Client: The target is DNA primase from Bacteroidota, possibly just one domain of it.

Target sequence: MKPSKSSDKKRVIVDYKNVTPDILEMFTDLYPYGYEDDIIKFKNAKGEMVTAVPVETDDTKYLIKVGVEMDAKIEAFLDDEDDDESEDDMVSEDSGMEAPSDEDED

Starting binder: SITPREFKQMLIYDVYYLIKDYVEAGEEDPEEIYLAARRYVKSAMREVLESLDGSKKARKRWIKAMYEMNKYLIRLQNELIPKFLKRYRKRLNQ

Predicted starting complex, target first:
């Protein structure tokens, strides 16, 4: 049985194609540490598995579908600053953190 | 006060030694090592965000750094921890 407060709002499933900058701002502000712990998985009416993250406003509960394309949108939204030189995993400037040995080669 | 770049560098450094300590103590389950590293990182990120002032620009810069750390955690789970365990076992078998 669901709390009645949550069931009063419209529920909207949002694909990455329909994610606006306003939604991106709300999403990243709500999940400033990332969203991995807030993923829900459910089957839609067609039996397809949906992986989504909830974003609630005053009158709407958005279910934002996540995946590779949504991650790219989040990255681009956050990347409007020019001090992101270490955004890629390969730009880990701490080369001393990896073992620099011939054993890493094939 | 620490910058987002300095925070990321500190976390990556701390995680490296956390993993090393677990592996040298005999932990062989990569999921257990990953969960420990993830808990450490998430706790540190939460403390930083709770201590921030209200500046929207500063907050967005920190959120960017935290999303970059989540990408690092994914790589940690899929690549770095298994690589550490493989190298450690290889040394033990010599």
């Amino acid at each position: 049985m669901k709390p009645s407060k949550s069931s009063d709002k419209k529920r909207v499933i949002v694909d990455y194609k329909n994610v606006t900058p306003d939604i991106l701002e709300m999403f990243t502000d709500l999940y400033p540490y990332g969203y991995e712990d807030d993923i829900i998985k459910f089957k839609n009416a067609k039996g397809e598995m949906v992986t989504a993250v909830p974003v609630e406003t005053d009158d709407t509960k958005y279910l934002i579908k996540v995946g590779v394309e949504m991650d790219a949108k989040i990255e681009a939204f956050l990347d409007d600053e020019d001090d992101d030189e270490s955004e890629d995993d390969m730009v880990s400037e701490d080369s001393g953190m990896e073992a620099p040995s011939d054993e890493d080669e094939d | 006060s620490i910058t987002p770049r300095e925070f990321k560098q500190m976390l990556i450094y701390d995680v490296y030694y956390l993993i090393k300590d677990y592996v040298e103590a005999g932990e062989e389950d990569p999921e257990e090592i990953y969960l420990a590293a993830r808990r450490y990182v998430k706790s540190a990120m939460r403390e930083v965000l709770e201590s921030l002032d209200g500046s929207k620009k500063a907050r967005k810069r920190w959120i960017k750094a935290m999303y970059e750390m989540n990408k690092y955690l994914i790589r940690l789970q899929n690549e770095l921890i298994p690589k550490f365990l493989k190298r450690y076992r290889k040394r033990l078998n010599q």

Consultant: Every structure and outcome here is computed, with designs judged at their predicted interface rather than measured.

Client: True or false: with K42L and K64F, predicted binding falls below that of the starting design, our incumbent.

Consultant: True, far below. In the incumbent, Lys42 on helix 2 hydrogen-bonds to the target's Tyr33 backbone, while Lys64 on helix 3 packs against target Leu78 and forms a salt bridge with Asp79. Hydrophobic replacements cannot make those polar bonds. No reliable pose emerges, and the blame cannot be divided.

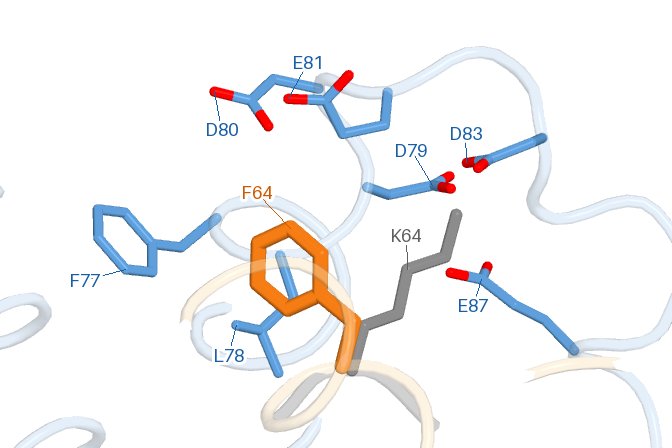
K64F laid onto the earlier pose near target Leu78, Asp79 and Asp80, with the old side chain gray, the new one orange and target residues blue. Throughout, dashed lines are the polar contacts of just the one model drawn; only those that persist from model to model count as bonds in the text.

Client: What do R38E, M45K, R87Q and K90E do to predicted affinity?

Consultant: They leave it about the same. On helix 2, Glu38 gives up a salt bridge to target Asp37 and sits near the like-charged Glu36. However, the pose shifts: binder Lys42 takes over Asp37, and Lys45 takes over the bond to the target's Tyr33 backbone, which may compensate. Positions 87 and 90 had little or no contact to lose.

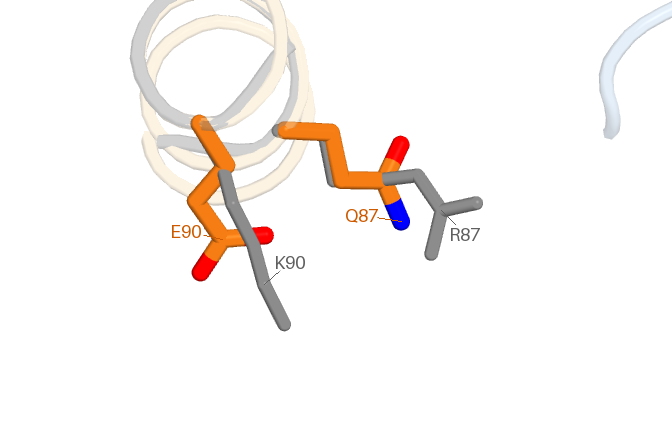
R87Q and K90E, with the old binder laid onto the new pose and no target residue close enough to draw.

Client: Relative to the incumbent, is the Y13M, K42R, L49M, K90R variant predicted to bind more tightly or more loosely?

Consultant: Neither. In a shifted pose, Arg42 keeps the bond to the target's Tyr33 backbone and adds a salt bridge to Asp37. Met49 covers target Pro32 and Tyr33 as leucine did, Met13 on helix 1 loses touch with target Met97, and Arg90 stays clear. The incumbent stands.

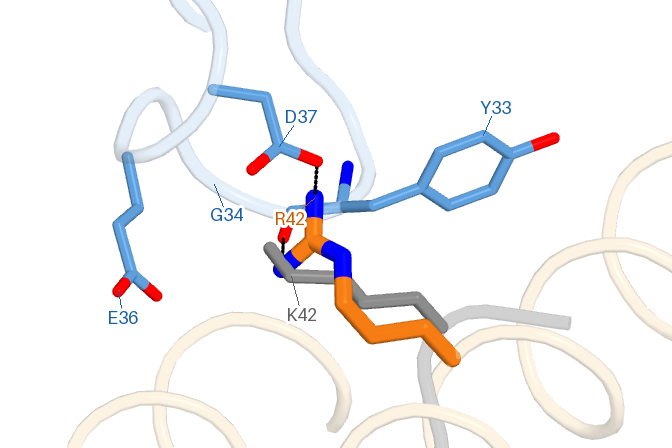
K42R beside target Tyr33, Gly34, Glu36 and Asp37.

Client: Is E68Q bad news for predicted binding?

Consultant: No, it's good news, and this variant becomes the incumbent. Glu68 on helix 3 only grazed target Ser86, and glutamine makes no lasting contact. Removing a negative charge near such an acidic stretch plausibly eases repulsion. Elsewhere, binder Ile12 gains packing against target Val91, and binder Arg91 pairs with target Asp102.

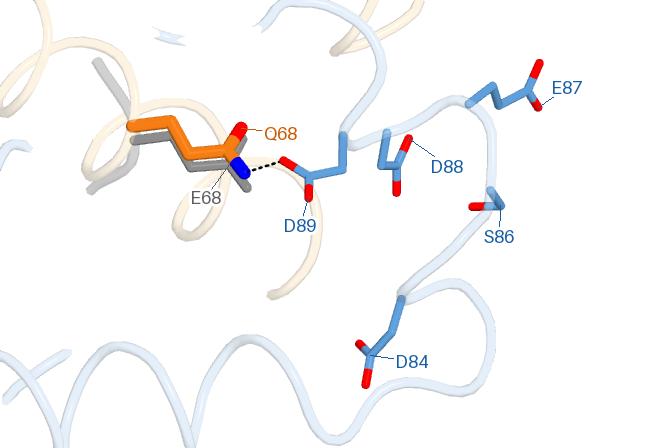
E68Q near target Asp84, Ser86, Glu87, Asp88 and Asp89.

Client: True or false: adding K8L and Q68R weakens predicted binding.

Consultant: True. Leu8 on helix 1 loses lysine's faint contact with target Asp88 and Met90, and Arg68 merely brushes target Val91. The contacts that arrived with E68Q disappear, though others form. Extra positive charge at 68 is no guarantee of improvement, but either mutation could be responsible.

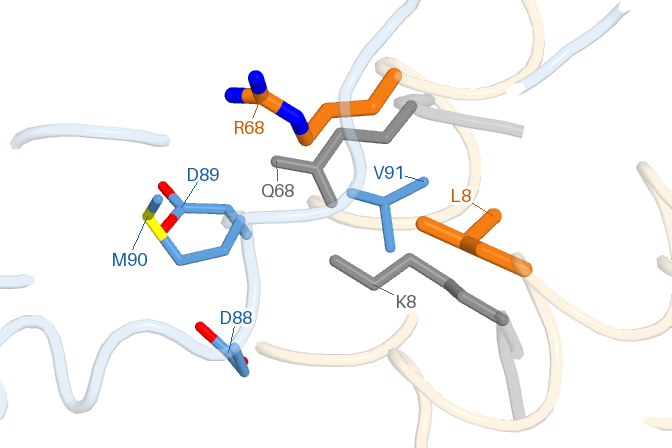
Q68R and K8L near target Asp88, Asp89, Met90 and Val91.

Client: What does Y88R do to predicted affinity?

Consultant: It leaves it roughly unchanged, so the incumbent stays. Neither side chain at this spot late in helix 3 engages the target steadily. The pose shifts and peripheral contacts are traded, apparently without net benefit.

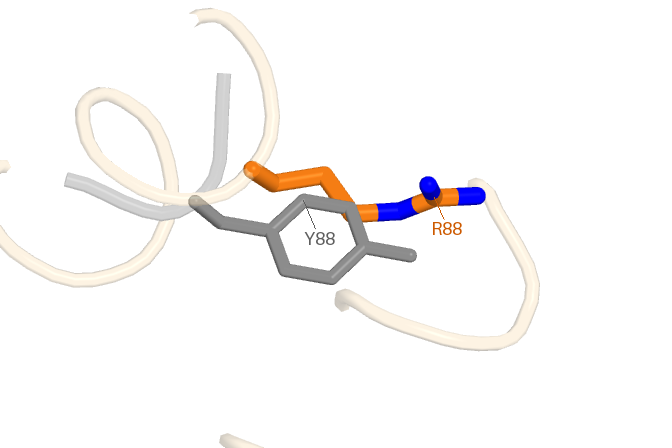
Y88R, with the old binder laid onto the new pose and no target residue within drawing range.

Client: Is the K56N variant a tighter or a looser binder in the prediction?

Consultant: Looser. Lys56, at the start of helix 3, forms a salt bridge with target Glu25, which the shorter, neutral asparagine cannot sustain. Binder Lys60 also lets go of target Phe77, and binder Arg46 of target Tyr33, suggesting that the bridge steadies the wider interface.

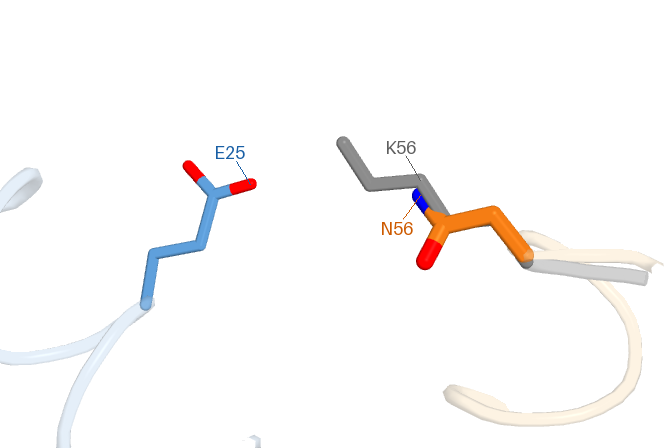
K56N beside target Glu25.

Client: Do K42E, L49Q, E50K and K60Q spell trouble for predicted binding?

Consultant: Yes, serious trouble. Glu42 loses the bond to the target's Tyr33 backbone and brings negative charge close to Asp37. Gln60 gives up lysine's hold on target Phe77 and Leu78 and its salt bridges to Asp80 and Glu81. Gln49 retains target Tyr33 but not Pro32, and Lys50 makes no steady contact. The charge changes at 42 and 60 are likely culprits, though neither is isolated.

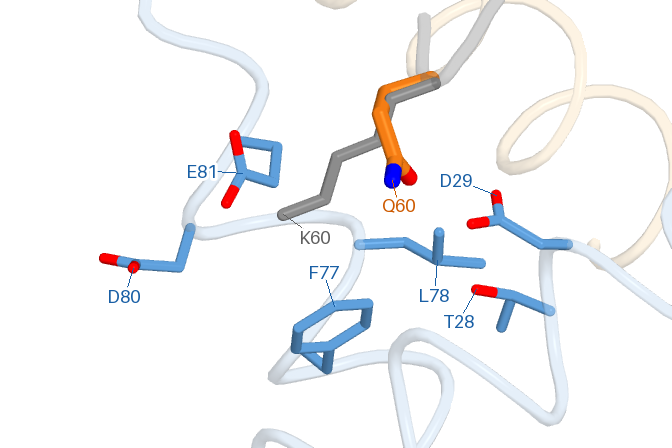
K60Q near target Phe77, Leu78, Asp80 and Glu81.

Client: True or false: with K8I, Q9K, R59Y and L76I, the binder is expected to fall short of the incumbent.

Consultant: True. Arg59 on helix 3 holds target Asp29 by both a salt bridge and a backbone hydrogen bond, whereas tyrosine only skims Asp29 and Pro32. Positions 8 and 9 lose slight contacts, 76 has none, and the pose moves. Losing the arginine is the most plausible cause.

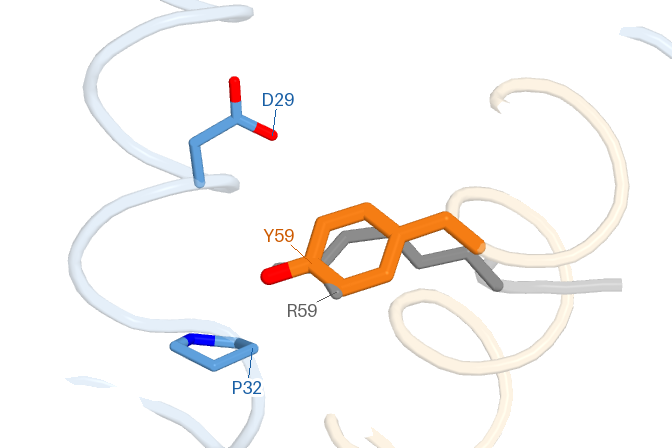
R59Y beside target Asp29 and Pro32.

Client: How do L49Q, K57E, L80I and R91Y affect predicted affinity?

Consultant: Hardly at all. Positions 57 and 91 lose salt bridges to target Asp82 and Asp102, so those look dispensable, and Ile80 is out of contact. Gln49 again releases target Pro32, but binder Leu52 and Met66 now pack there, perhaps filling in. Nothing is carried forward.

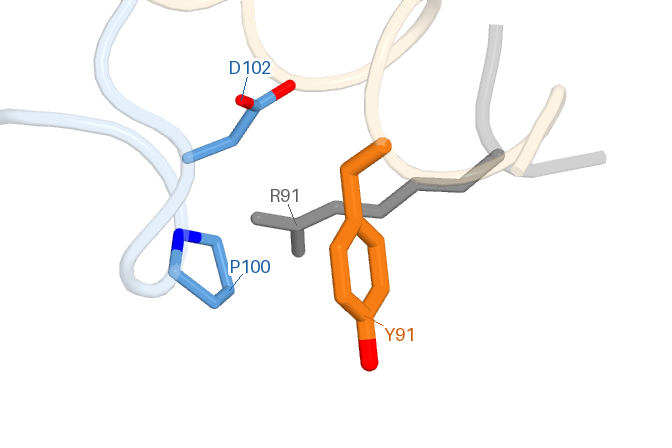
R91Y near target Pro100 and Asp102.

Client: Does the model make the L49V, I63M, K64Y, K71R variant tighter or looser?

Consultant: Much looser, with no trustworthy pose. In the incumbent, Leu49 covers target Pro32 and Tyr33, Ile63 nestles among Thr28, Pro32 and Leu78, and Lys64 and Lys71 pair with Asp79 and Glu75. Both variants with an aromatic at 64 lose their pose, which is suggestive, but both carry other mutations.

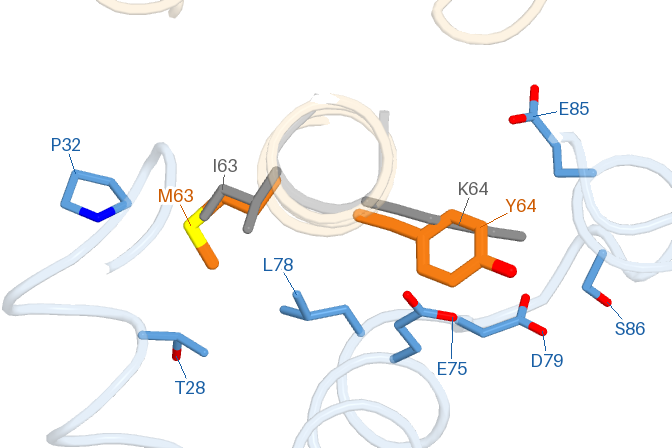
K64Y and I63M near target Thr28, Pro32, Leu78 and Asp79.

Client: Is R46K bad news for modelled binding?

Consultant: No, neither good nor bad. Lysine on helix 2 lies against target Tyr33 as arginine did, so a long side chain there seems to suffice. The incumbent keeps its arginine.

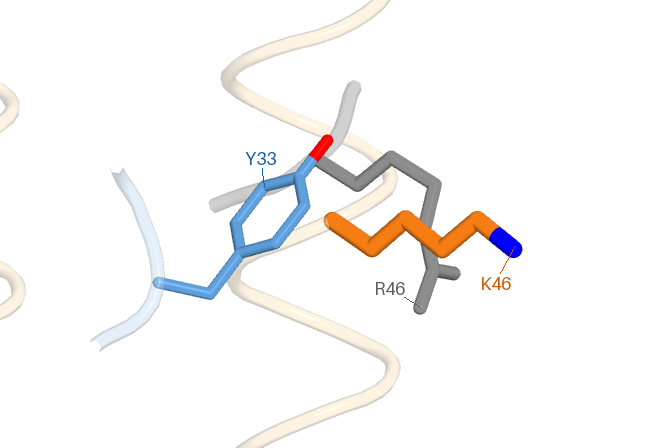
R46K against target Tyr33.

Client: True or false: E47K and M66F lower predicted affinity.

Consultant: False; they raise it, and both join the incumbent. Met66 on helix 3 was only brushing target Pro32 and Tyr33, while phenylalanine packs against Tyr33, a natural partner for an aromatic ring. Lys47 has no steady contact, though its charge may suit this acidic target, so the credit cannot be assigned.

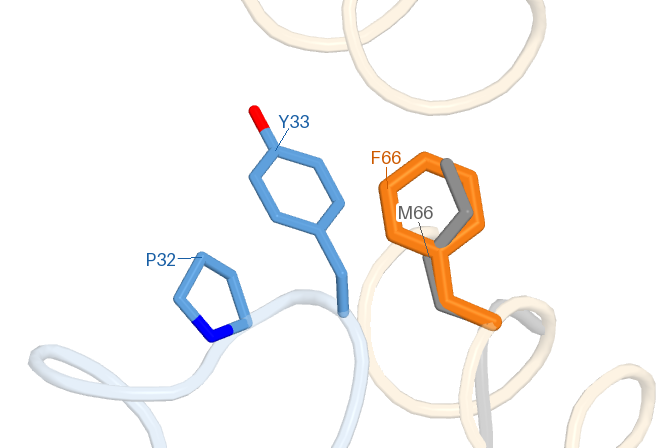
M66F beside target Pro32 and Tyr33.

Client: What is the predicted effect of K60R with F66L?

Consultant: A large drop in affinity. Arg60 retains the packing and the salt bridge to target Glu81 but loses the hydrogen bond to the Phe77 backbone. Leu66 still meets target Tyr33, with a smaller, non-aromatic surface. Either could matter, and these modest contact changes don't fully explain so steep a fall.

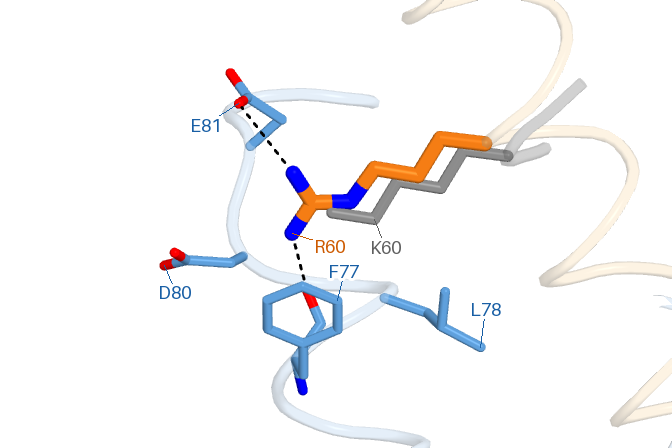
K60R near target Phe77, Leu78, Asp80 and Glu81.

Client: Against the incumbent, is the I12V, Y16W, L49D, N78K variant expected to be tighter or looser?

Consultant: Tighter, and all four mutations carry forward. Asp49 hydrogen-bonds to target Tyr33 while still packing against it. It leaves target Pro32, which binder Phe66 picks up as the pose shifts. Trp16 loses tyrosine's packing on target Met97 and Ala99, Val12 is marginal, and Lys78 has no steady contact. The new hydrogen bond is an appealing explanation, but it isn't tested alone.

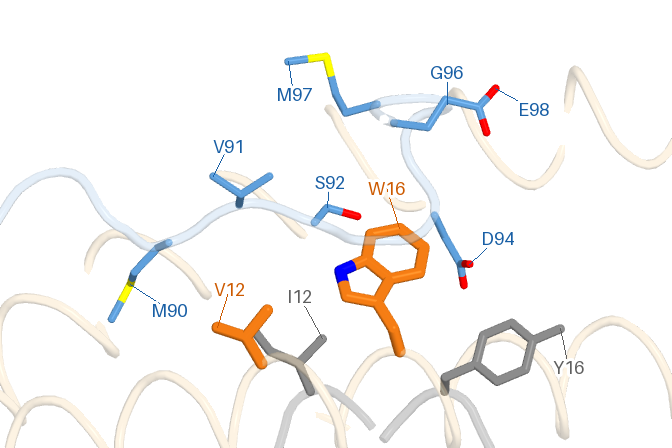
Y16W and I12V near target Met90, Asp94, Gly96 and Met97.

Client: Is F66Q unwelcome for predicted binding?

Consultant: Yes, very. Glutamine still reaches target Tyr33 but loses Pro32, and the pose shifts. As a lone mutation, it shows that this design depends on Phe66, probably because a broad hydrophobic ring covers both target residues better than a polar amide can.

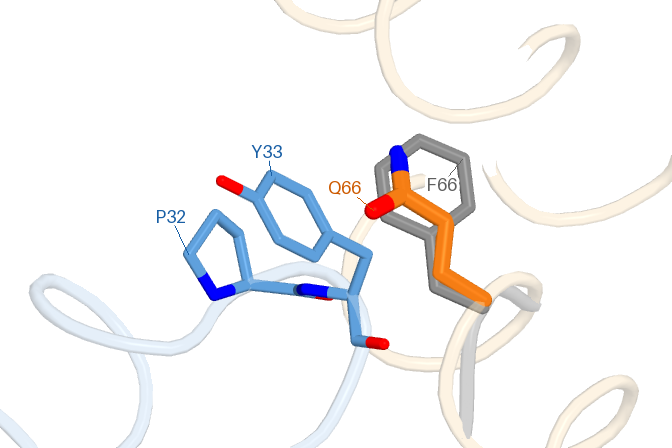
F66Q near target Pro32 and Tyr33, with the old binder laid onto the new pose.

Client: True or false: I19A together with F66Q is predicted to bind less well than the incumbent.

Consultant: True, though the drop is smaller than with F66Q alone. Gln66 again misses target Pro32, as does binder Tyr67 now, and binder Lys42 loses its backbone bond. Position 19 on helix 1 has no steady contact either way, so the contacts don't explain the milder loss.

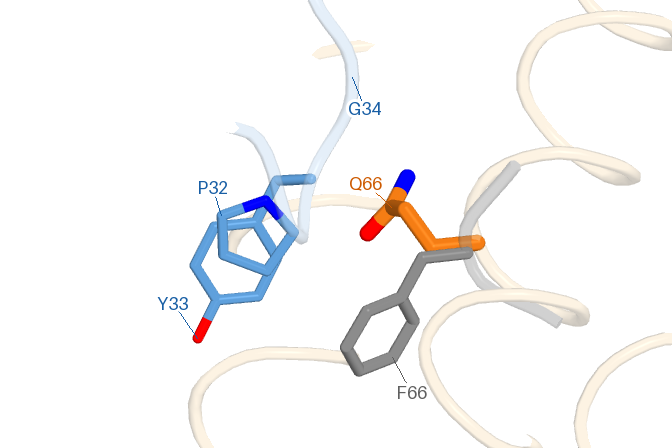
F66Q beside target Pro32, Tyr33 and Gly34.

Client: What does K42M do to expected affinity?

Consultant: It leaves it about level, and the incumbent stays. In a shifted pose, methionine packs against target Tyr33 in place of lysine's backbone hydrogen bond. That bond therefore seems replaceable, and losing it alone is unlikely to explain the earlier large drops.

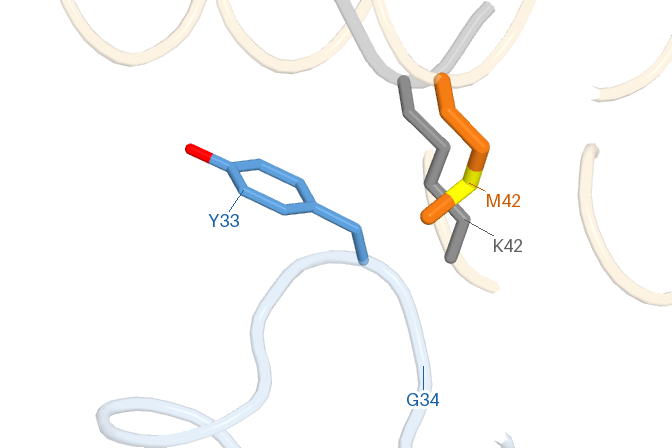
K42M beside target Tyr33 and Gly34.

Client: Which design comes out best overall?

Consultant: The one carrying I12V, Y16W, E47K, L49D, M66F, E68Q and N78K. It is predicted to bind far better than the starting design, with a confidently modelled interface.

Final binder: SITPREFKQMLVYDVWYLIKDYVEAGEEDPEEIYLAARRYVKSAMRKVDESLDGSKKARKRWIKAFYQMNKYLIRLQKELIPKFLKRYRKRLNQ

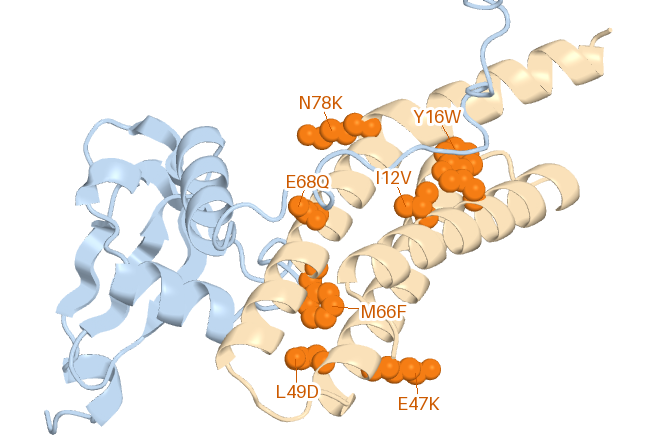
The whole final complex, with the target pale blue, the binder pale orange and side chains that differ from the start as orange spheres.

Client: So what does this target want from a binder?

Consultant: The predictions favor a hydrophobic core around the target's Pro32, Tyr33 and Leu78, edged with positive charge. On binder helix 3, that means an aromatic at 66, the best-supported choice, alongside Ile63 and Tyr67, which also bonds to the target's Tyr31 backbone. Those two rest mainly on contact evidence. Helix 2 surrounds target Tyr33 more permissively, accepting lysine, arginine or methionine at 42, lysine or arginine at 46, and several side chains at 49, including a hydrogen-bonding aspartate.

Around that core, the predictions favor Lys56 for target Glu25 and, on evidence from combined mutations, Arg59 for Asp29, Lys60 for the Phe77 backbone and Lys64 for Asp79. Neutral glutamine is preferred to glutamate at 68. They argue against glutamine at 66 and against removing those basic residues, and more tentatively against glutamate at 42 or aromatics at 64. Contacts with the target's far tail come and go, and look a poor foundation for a design.